Client: What surface of the target does the binder cover?

Consultant: The target is ribonuclease E inhibitor RraB from Bacillales, possibly one domain of it. The binder, an antibody Fv, lies across strands bearing aromatic and acidic side chains and reaches nearby loops and a helix.

Client: Here is the target: MSETIEELRQRESLDLETINALKKEGSNFEKEHYLEHYFFLKTESSIEEIARRLNDMGYDLYEPNLVEEDQQELFMFKVAKKCFIEPDMIFETTKYLTELAIQFGGSASCYDGWETQVIK

And the starting Fv: VH: EVQLVESGAEVKKPGASVKVSCKASGYAMAQNFLHWVRQAPGQRLEWMGWIRFRSGRIKYSQKFQDRVTITRDTSASTAYMELSSLRSEDTAIYYCARELFGEFDSDEIKSSGALAYWGQGTLVTVSS VL: QSALTQPASVSGSPGQSITISCTGTSSDVGGGYAVSWFQQHPGKAPKLMLYDDSNRASGVSSRFSGSKSGNTASLTISGLQAEDEADYYCSSQGSSFKVVFGGGTKLTVL

Computed backbone of the complex, before any changes:
Amino acid sequence: MSETIEELRQRESLDLETINALKKEGSNFEKEHYLEHYFFLKTESSIEEIARRLNDMGYDLYEPNLVEEDQQELFMFKVAKKCFIEPDMIFETTKYLTELAIQFGGSASCYDGWETQVIK
Amino acid sequence: EVQLVESGAEVKKPGASVKVSCKASGYAMAQNFLHWVRQAPGQRLEWMGWIRFRSGRIKYSQKFQDRVTITRDTSASTAYMELSSLRSEDTAIYYCARELFGEFDSDEIKSSGALAYWGQGTLVTVSS
Amino acid sequence: QSALTQPASVSGSPGQSITISCTGTSSDVGGGYAVSWFQQHPGKAPKLMLYDDSNRASGVSSRFSGSKSGNTASLTISGLQAEDEADYYCSSQGSSFKVVFGGGTKLTVL
Repeated sequence: MSETIEELRQRESLDLETINALKKEGSNFEKEHYLEHYFFLKTESSIEEIARRLNDMGYDLYEPNLVEEDQQELFMFKVAKKCFIEPDMIFETTKYLTELAIQFGGSASCYDGWETQVIK
Repeated sequence: EVQLVESGAEVKKPGASVKVSCKASGYAMAQNFLHWVRQAPGQRLEWMGWIRFRSGRIKYSQKFQDRVTITRDTSASTAYMELSSLRSEDTAIYYCARELFGEFDSDEIKSSGALAYWGQGTLVTVSS
Repeated sequence: QSALTQPASVSGSPGQSITISCTGTSSDVGGGYAVSWFQQHPGKAPKLMLYDDSNRASGVSSRFSGSKSGNTASLTISGLQAEDEADYYCSSQGSSFKVVFGGGTKLTVL
């Protein structure tokens, strides 16, 4: 199952909002930024499948955190990597992470975007 | 500059509800955690919960889970905390806070959970 | 739900050093979760002073330092000044991505 057109437009709009916020804060786009990406996943199997692929691509992997335990387990899984910020490269990255979320998490919403620190 | 601006002070009677707003500026709030923390007069800080702004995912403190509702309006860059069935013990300053952005250029795995940005606080007074 | 344990108060004279302890459990401070420290003056929101156990927030004096060992984190303030008189709180993330605050310490500068 692939990302819908509406999901794609929303994802790219949010990516641009984050990039523009960094520009307004005076971040130095000539430097690499450490981008932290968030997944919300229901099973350890989904985490393991995504982690294996992203480890092979050089992502730093963080210990998953159980964030919901009462009704149905839900894990927050953070991965991070240094990169230069350029809109088309960011779009390609977030597209791939969303495809992993769909394939192994069952929905595009299992990928919950990225953030980074302002670099002066 | 990152800024969190909260709604004005409220006076409520026992049994009522209050809804405090927190408007963010200076970044794209849709991709971050926002926390609510309260402080009764002369008392410690109490964590109430967080919301992941993009998805609307929530974690509540066990103490407040039966009475607190945290929501957001992404188009307004605004989060809300509603506390119901108010009692005199709920008289407090209610803060919104957000975590520091992730560390750059580190080879060590780091935890990013530091509440670096705080609203000015909203005083809620509950009196009969 | 449970708070991290801090002394209720500490005092010191200008120029002295003081240390404020923050003791948790293996589920938070002792579990490898980062500790933050906040300064709060009366009527003001808390201000982040230290994060990740020992990193100073932007603009924070080098007189403030932090450390952690086992279940206990420490904030040390050297060269005490009158403006350091405030309440100090520690916090830690715990399991399940919850936030736990300490009970607070009132620092008096005599």

Consultant: The structures, and whether each change helps or hurts binding, are computed predictions that no measurement has confirmed. HC and LC mark the binder's heavy and light chains, each numbered sequentially; unprefixed residues are the target's.

Client: What happens with HC Gln31→Thr, HC Asp105→Asn and HC Ser112→Asp?

Consultant: HC Gln31 hydrogen-bonds to Thr18 and the Trp114 backbone, HC Asp105 has no lasting contact, and HC Ser112 grazes Lys78. The mutant scores about level with the start, which remains the running best. HC Asp112 bonds to Asn65 and forms a salt bridge with Lys78, while HC Thr31 only rests against Glu115, so gains may offset losses.

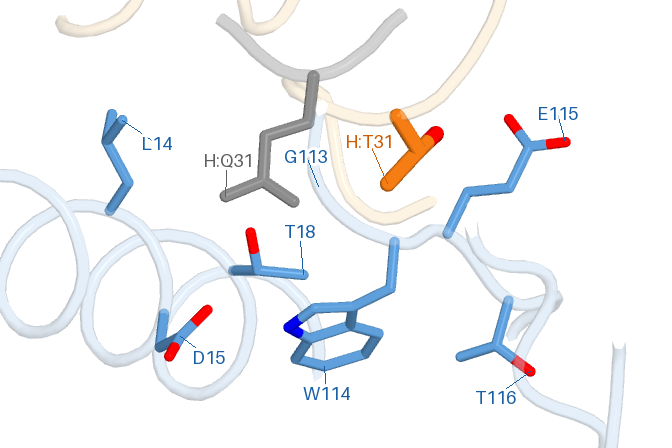
HC Gln31→Thr near Thr18, Trp114 and Glu115, with the old side chain gray, the new one orange and target residues blue. The close-ups each come from a single predicted structure, whose polar contacts are dashed; some don't hold up in repeat predictions, and the text doesn't count them.

Client: And HC Ala28→Lys, HC Arg52→His and HC Ser106→Gln?

Consultant: HC Ala28 touches Glu17, and HC Ser106 is free. HC Arg52 lies against Tyr38 and Phe40 and pairs with target Asp112. This scores far below the running best, with no reliable placement. Histidine, shorter and mostly neutral, probably cannot keep that salt bridge, though the other changes may contribute.

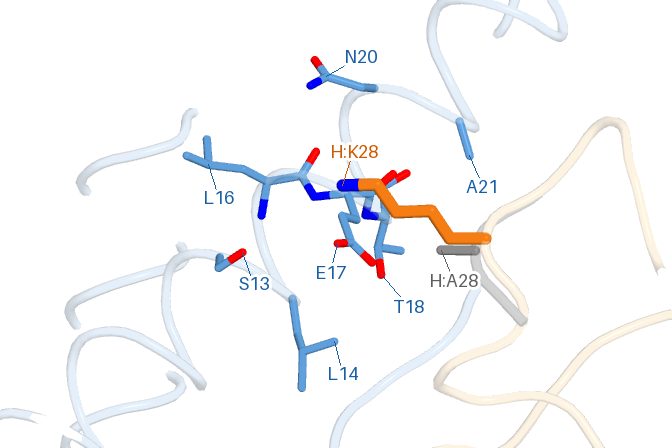
HC Ala28→Lys near Glu17, laid onto the earlier pose.

Client: What about HC Arg54→Lys, HC Asp105→Tyr and HC Ser112→His?

Consultant: Of these, only HC Arg54 makes substantial contact, with target Leu14, Asp112 and Gly113. The mutant scores below the running best, and its pose is uncertain. Lysine keeps the charge, so arginine's flat tip may matter, or the new rings may fit poorly.

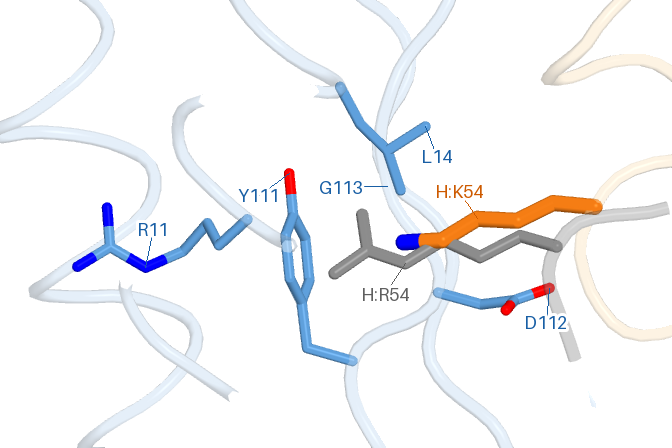
HC Arg54→Lys beside target Leu14, Asp112 and Gly113.

Client: Suppose HC Arg52→His comes with HC Phe101→Ser and HC Asp105→Tyr?

Consultant: Besides the arginine's salt bridge, this involves HC Phe101, whose ring lies along Glu115, Thr116 and Gln117. It scores far below the running best. No dependable pose emerges, plausibly because two anchors go at once.

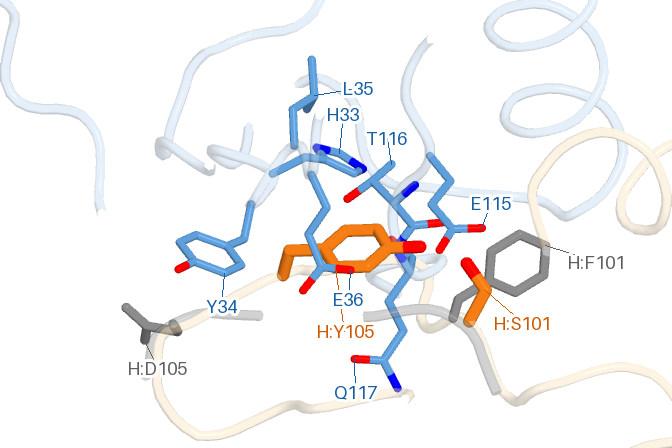
HC Phe101→Ser and HC Asp105→Tyr on the earlier pose, near Tyr34, Glu115 and Gln117.

Client: How do HC Ser55→Asn, HC Phe101→Asn and HC Gly102→Asn fare?

Consultant: HC Ser55 hydrogen-bonds to target Asp112, and HC Gly102, next to the ring, skims Glu36 and Gln117. The mutant scores far below the running best and cannot be placed confidently. Lost ring packing or lost glycine flexibility could be responsible.

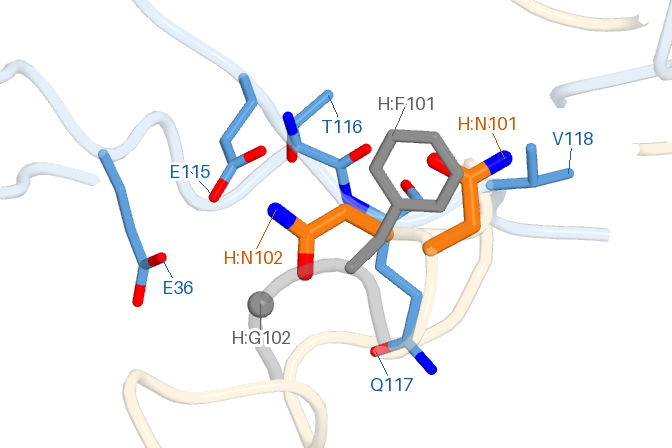
HC Phe101→Asn and HC Gly102→Asn on the earlier pose, near Glu36 and Gln117.

Client: And HC Gln31→Thr, HC Phe104→Pro and HC Asp105→Asn?

Consultant: HC Phe104 contacts Glu32, His33, Tyr34 and Ile119, and its backbone bonds to Gln117. Scoring above the start, this becomes the running best. HC Pro104 meets Tyr34 and Lys82, the HC Asn105 backbone bonds to Asp60, and HC Thr31 makes only glancing contact. Proline may favorably restrain the loop: its companions appeared earlier without a gain, though beside another change, so its role is not isolated.

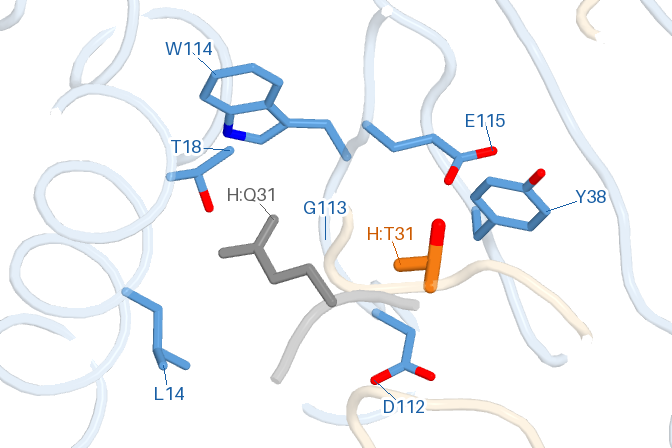
HC Gln31→Thr near Tyr38, Trp114 and Glu115.

Client: From there, what of HC Phe53→Val, HC Lys110→Arg and LC Phe97→Gly?

Consultant: HC Phe53 has no stable partner, HC Lys110 pairs with Asp60 and leans on Tyr62, and LC Phe97 touches Asn65 and Met76. The mutant scores above the running best, and all three changes carry forward. HC Arg110 keeps the salt bridge, LC Gly97 bonds backbone to backbone with Leu66, and HC Ser55 regains a bond to target Asp112. Removing the LC ring may let that loop settle differently.

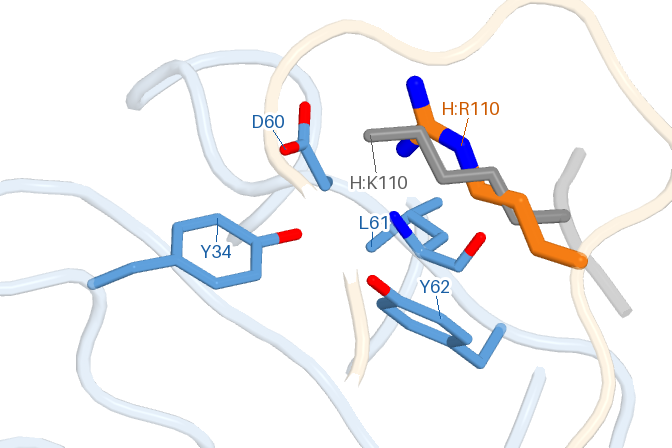
HC Lys110→Arg beside Asp60 and Tyr62.

Client: What do HC Leu34→Ile, HC Phe101→Ser and HC Ile109→Trp do?

Consultant: Here only HC Phe101 holds steady contact, still along Glu115 to Gln117. The result scores far below the running best, without a trustworthy pose. Ring loss is again a suspect, although tryptophan's bulk could also interfere.

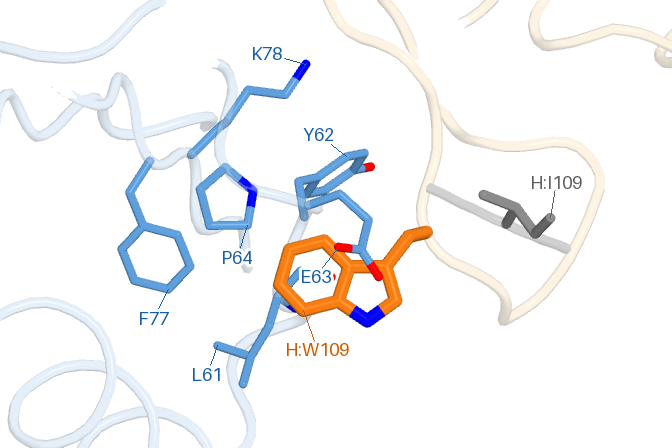
HC Ile109→Trp on the earlier pose, near Tyr62 and Pro64.

Client: And HC Phe101→His, HC Ser112→Arg and LC Gly97→Tyr?

Consultant: These involve the same ring, a bond from HC Ser112 to Asn65, and the LC backbone bond to Leu66. The mutant scores below the running best. LC Tyr97 keeps that backbone bond and adds packing, and HC Arg112 reaches Met76, but HC His101 merely brushes Glu36. The additions apparently cannot replace phenylalanine's packing.

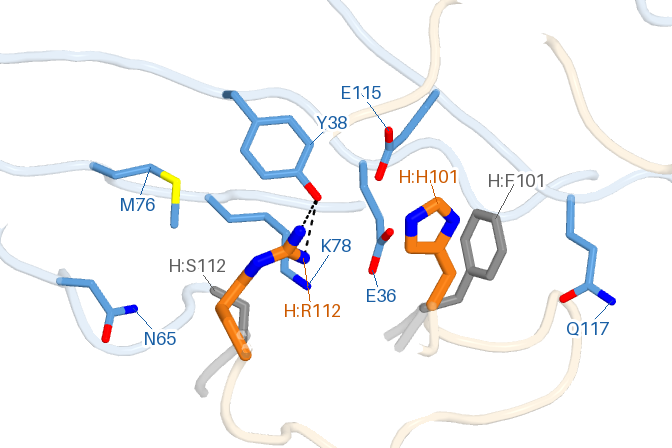
HC Phe101→His and HC Ser112→Arg with Glu36, Asn65 and Met76.

Client: How about HC Ala28→Val, HC Glu108→Gln and HC Ser112→Asp?

Consultant: HC Ala28 now touches Leu22, HC Glu108 is unengaged, and HC Ser112 bonds to Asn65. Together they score below the running best. HC Val28 adds contact with Thr18 and Ala21, and HC Gln108 grazes Leu61 and Tyr62, but HC Asp112 touches Asn65 without bonding. That loss may outweigh the extra packing.

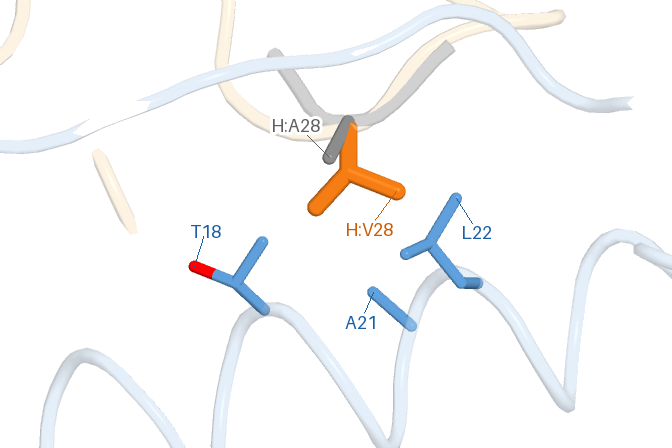
HC Ala28→Val beside Thr18, Ala21 and Leu22.

Client: What follows from HC Tyr27→Ile, HC Ala28→Leu and HC Arg57→Ile?

Consultant: HC Tyr27 lightly touches Glu115 and its surroundings, HC Ala28 meets Leu22, and HC Arg57 lies on Phe40 and bonds to the Ser109 backbone. This scores far below the running best, with no clear placement. Leucine may crowd the helix, and removing a positive charge probably suits this acidic surface poorly.

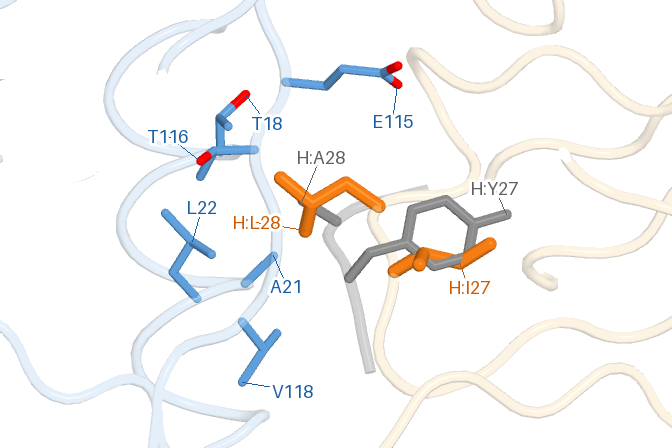
HC Ala28→Leu and HC Tyr27→Ile near Leu22, Glu115 and Val118.

Client: And HC Ala30→Thr, HC Phe101→Ser and HC Ser112→Asp?

Consultant: HC Ala30 just reaches Thr18; the others supply the ring packing and the Asn65 bond. The mutant scores far below the running best. HC Asp112 keeps the bond this time, and HC Thr30 stays peripheral. HC Ser101 retains only Gln117, while HC Thr31 loses Trp114, suggesting a loosened fit along that stretch.

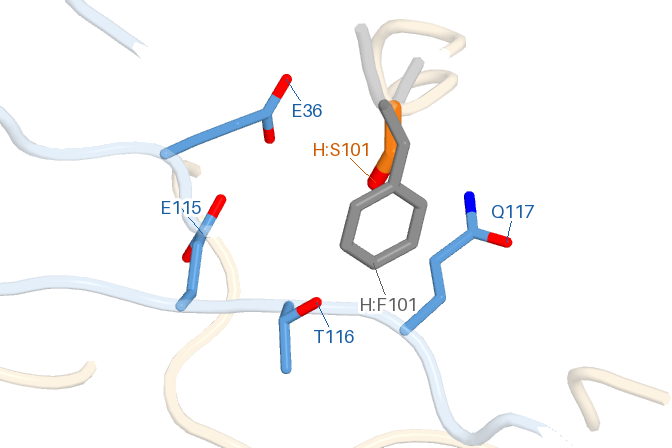
HC Phe101→Ser beside Glu115, Thr116 and Gln117.

Client: What if HC Phe101→Ser joins HC Asn105→Asp and HC Arg110→Gln?

Consultant: Beyond the ring's contacts, both HC Asn105 and HC Arg110 engage Asp60. The combination scores far below the running best, and its pose is unresolved. Removing a cation and adding an acid near Asp60 could compound the ring's loss.

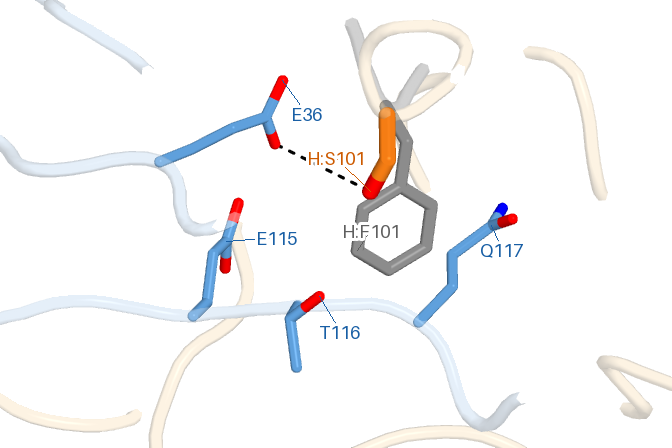
HC Phe101→Ser near Glu36, Glu115 and Gln117.

Client: What about HC Gly26→Pro, HC Arg57→Lys and HC Ser111→Arg?

Consultant: The HC Gly26 backbone bonds to Glu25 and Val118, HC Arg57 contacts Phe40 and Ser109, and HC Ser111 skims Tyr62. This mutant scores far above the running best and replaces it. HC Pro26 keeps the Val118 bond and adds packing there, HC Lys57 forms salt bridges with Glu69 and Asp70, and HC Arg111 rests on Leu66. The pose shifts, bringing HC Lys23 and HC Ser25 to Glu25 and HC Tyr27 to Glu36, while HC Ser55 loses its bond to target Asp112. Better pairing with the target's acids may explain the gain, but no single change can take the credit.

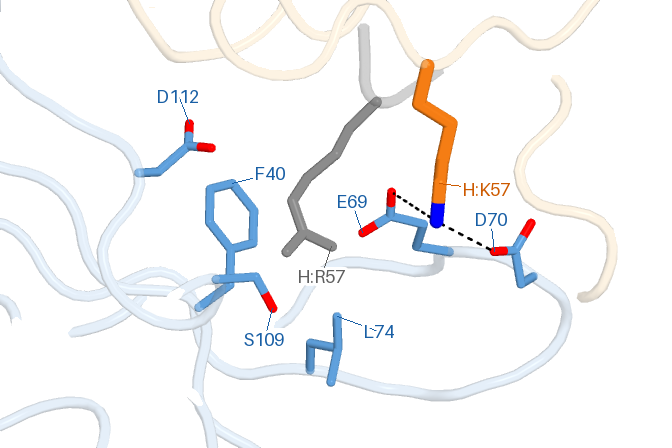
HC Arg57→Lys with Phe40, Glu69 and Asp70.

Client: Which design is best overall?

Consultant: That one, which scores far above the start and has a confidently predicted interface. It carries HC Pro26, HC Thr31, HC Val53, HC Lys57, HC Pro104, HC Asn105, HC Arg110, HC Arg111 and LC Gly97.

Its sequence is: VH: EVQLVESGAEVKKPGASVKVSCKASPYAMATNFLHWVRQAPGQRLEWMGWIRVRSGKIKYSQKFQDRVTITRDTSASTAYMELSSLRSEDTAIYYCARELFGEPNSDEIRRSGALAYWGQGTLVTVSS VL: QSALTQPASVSGSPGQSITISCTGTSSDVGGGYAVSWFQQHPGKAPKLMLYDDSNRASGVSSRFSGSKSGNTASLTISGLQAEDEADYYCSSQGSSGKVVFGGGTKLTVL

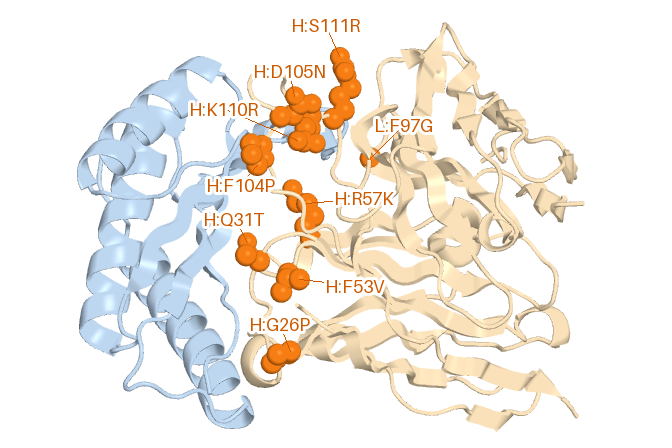
The whole final complex, with the target pale blue, the binder pale orange and side chains differing from the start as orange spheres.

Client: So what does this target want from a binder?

Consultant: The predictions favor positive side chains facing its acids: HC Lys23 at Glu25, HC Arg52 at Glu69 and target Asp112, HC Lys57 at Glu69 and Asp70, and HC Arg98 at Glu115. They also favor a close fit along target residues 112 to 118, with compact HC Pro26, HC Ala28 and HC Thr31 and hydrogen-bonding HC Tyr27. Aromatic HC Phe33 covers Phe40 and Met76, while HC Arg54 and HC Arg111 lie against Leu14 and Leu66.

They disfavor mutants that remove the charge at HC 52 or HC 57, enlarge HC Ala28, or replace HC Phe101 with a polar residue. Those changes always come with others, and HC Phe101 is not among the final pose's main contacts, so the case for its ring rests on the earlier poses.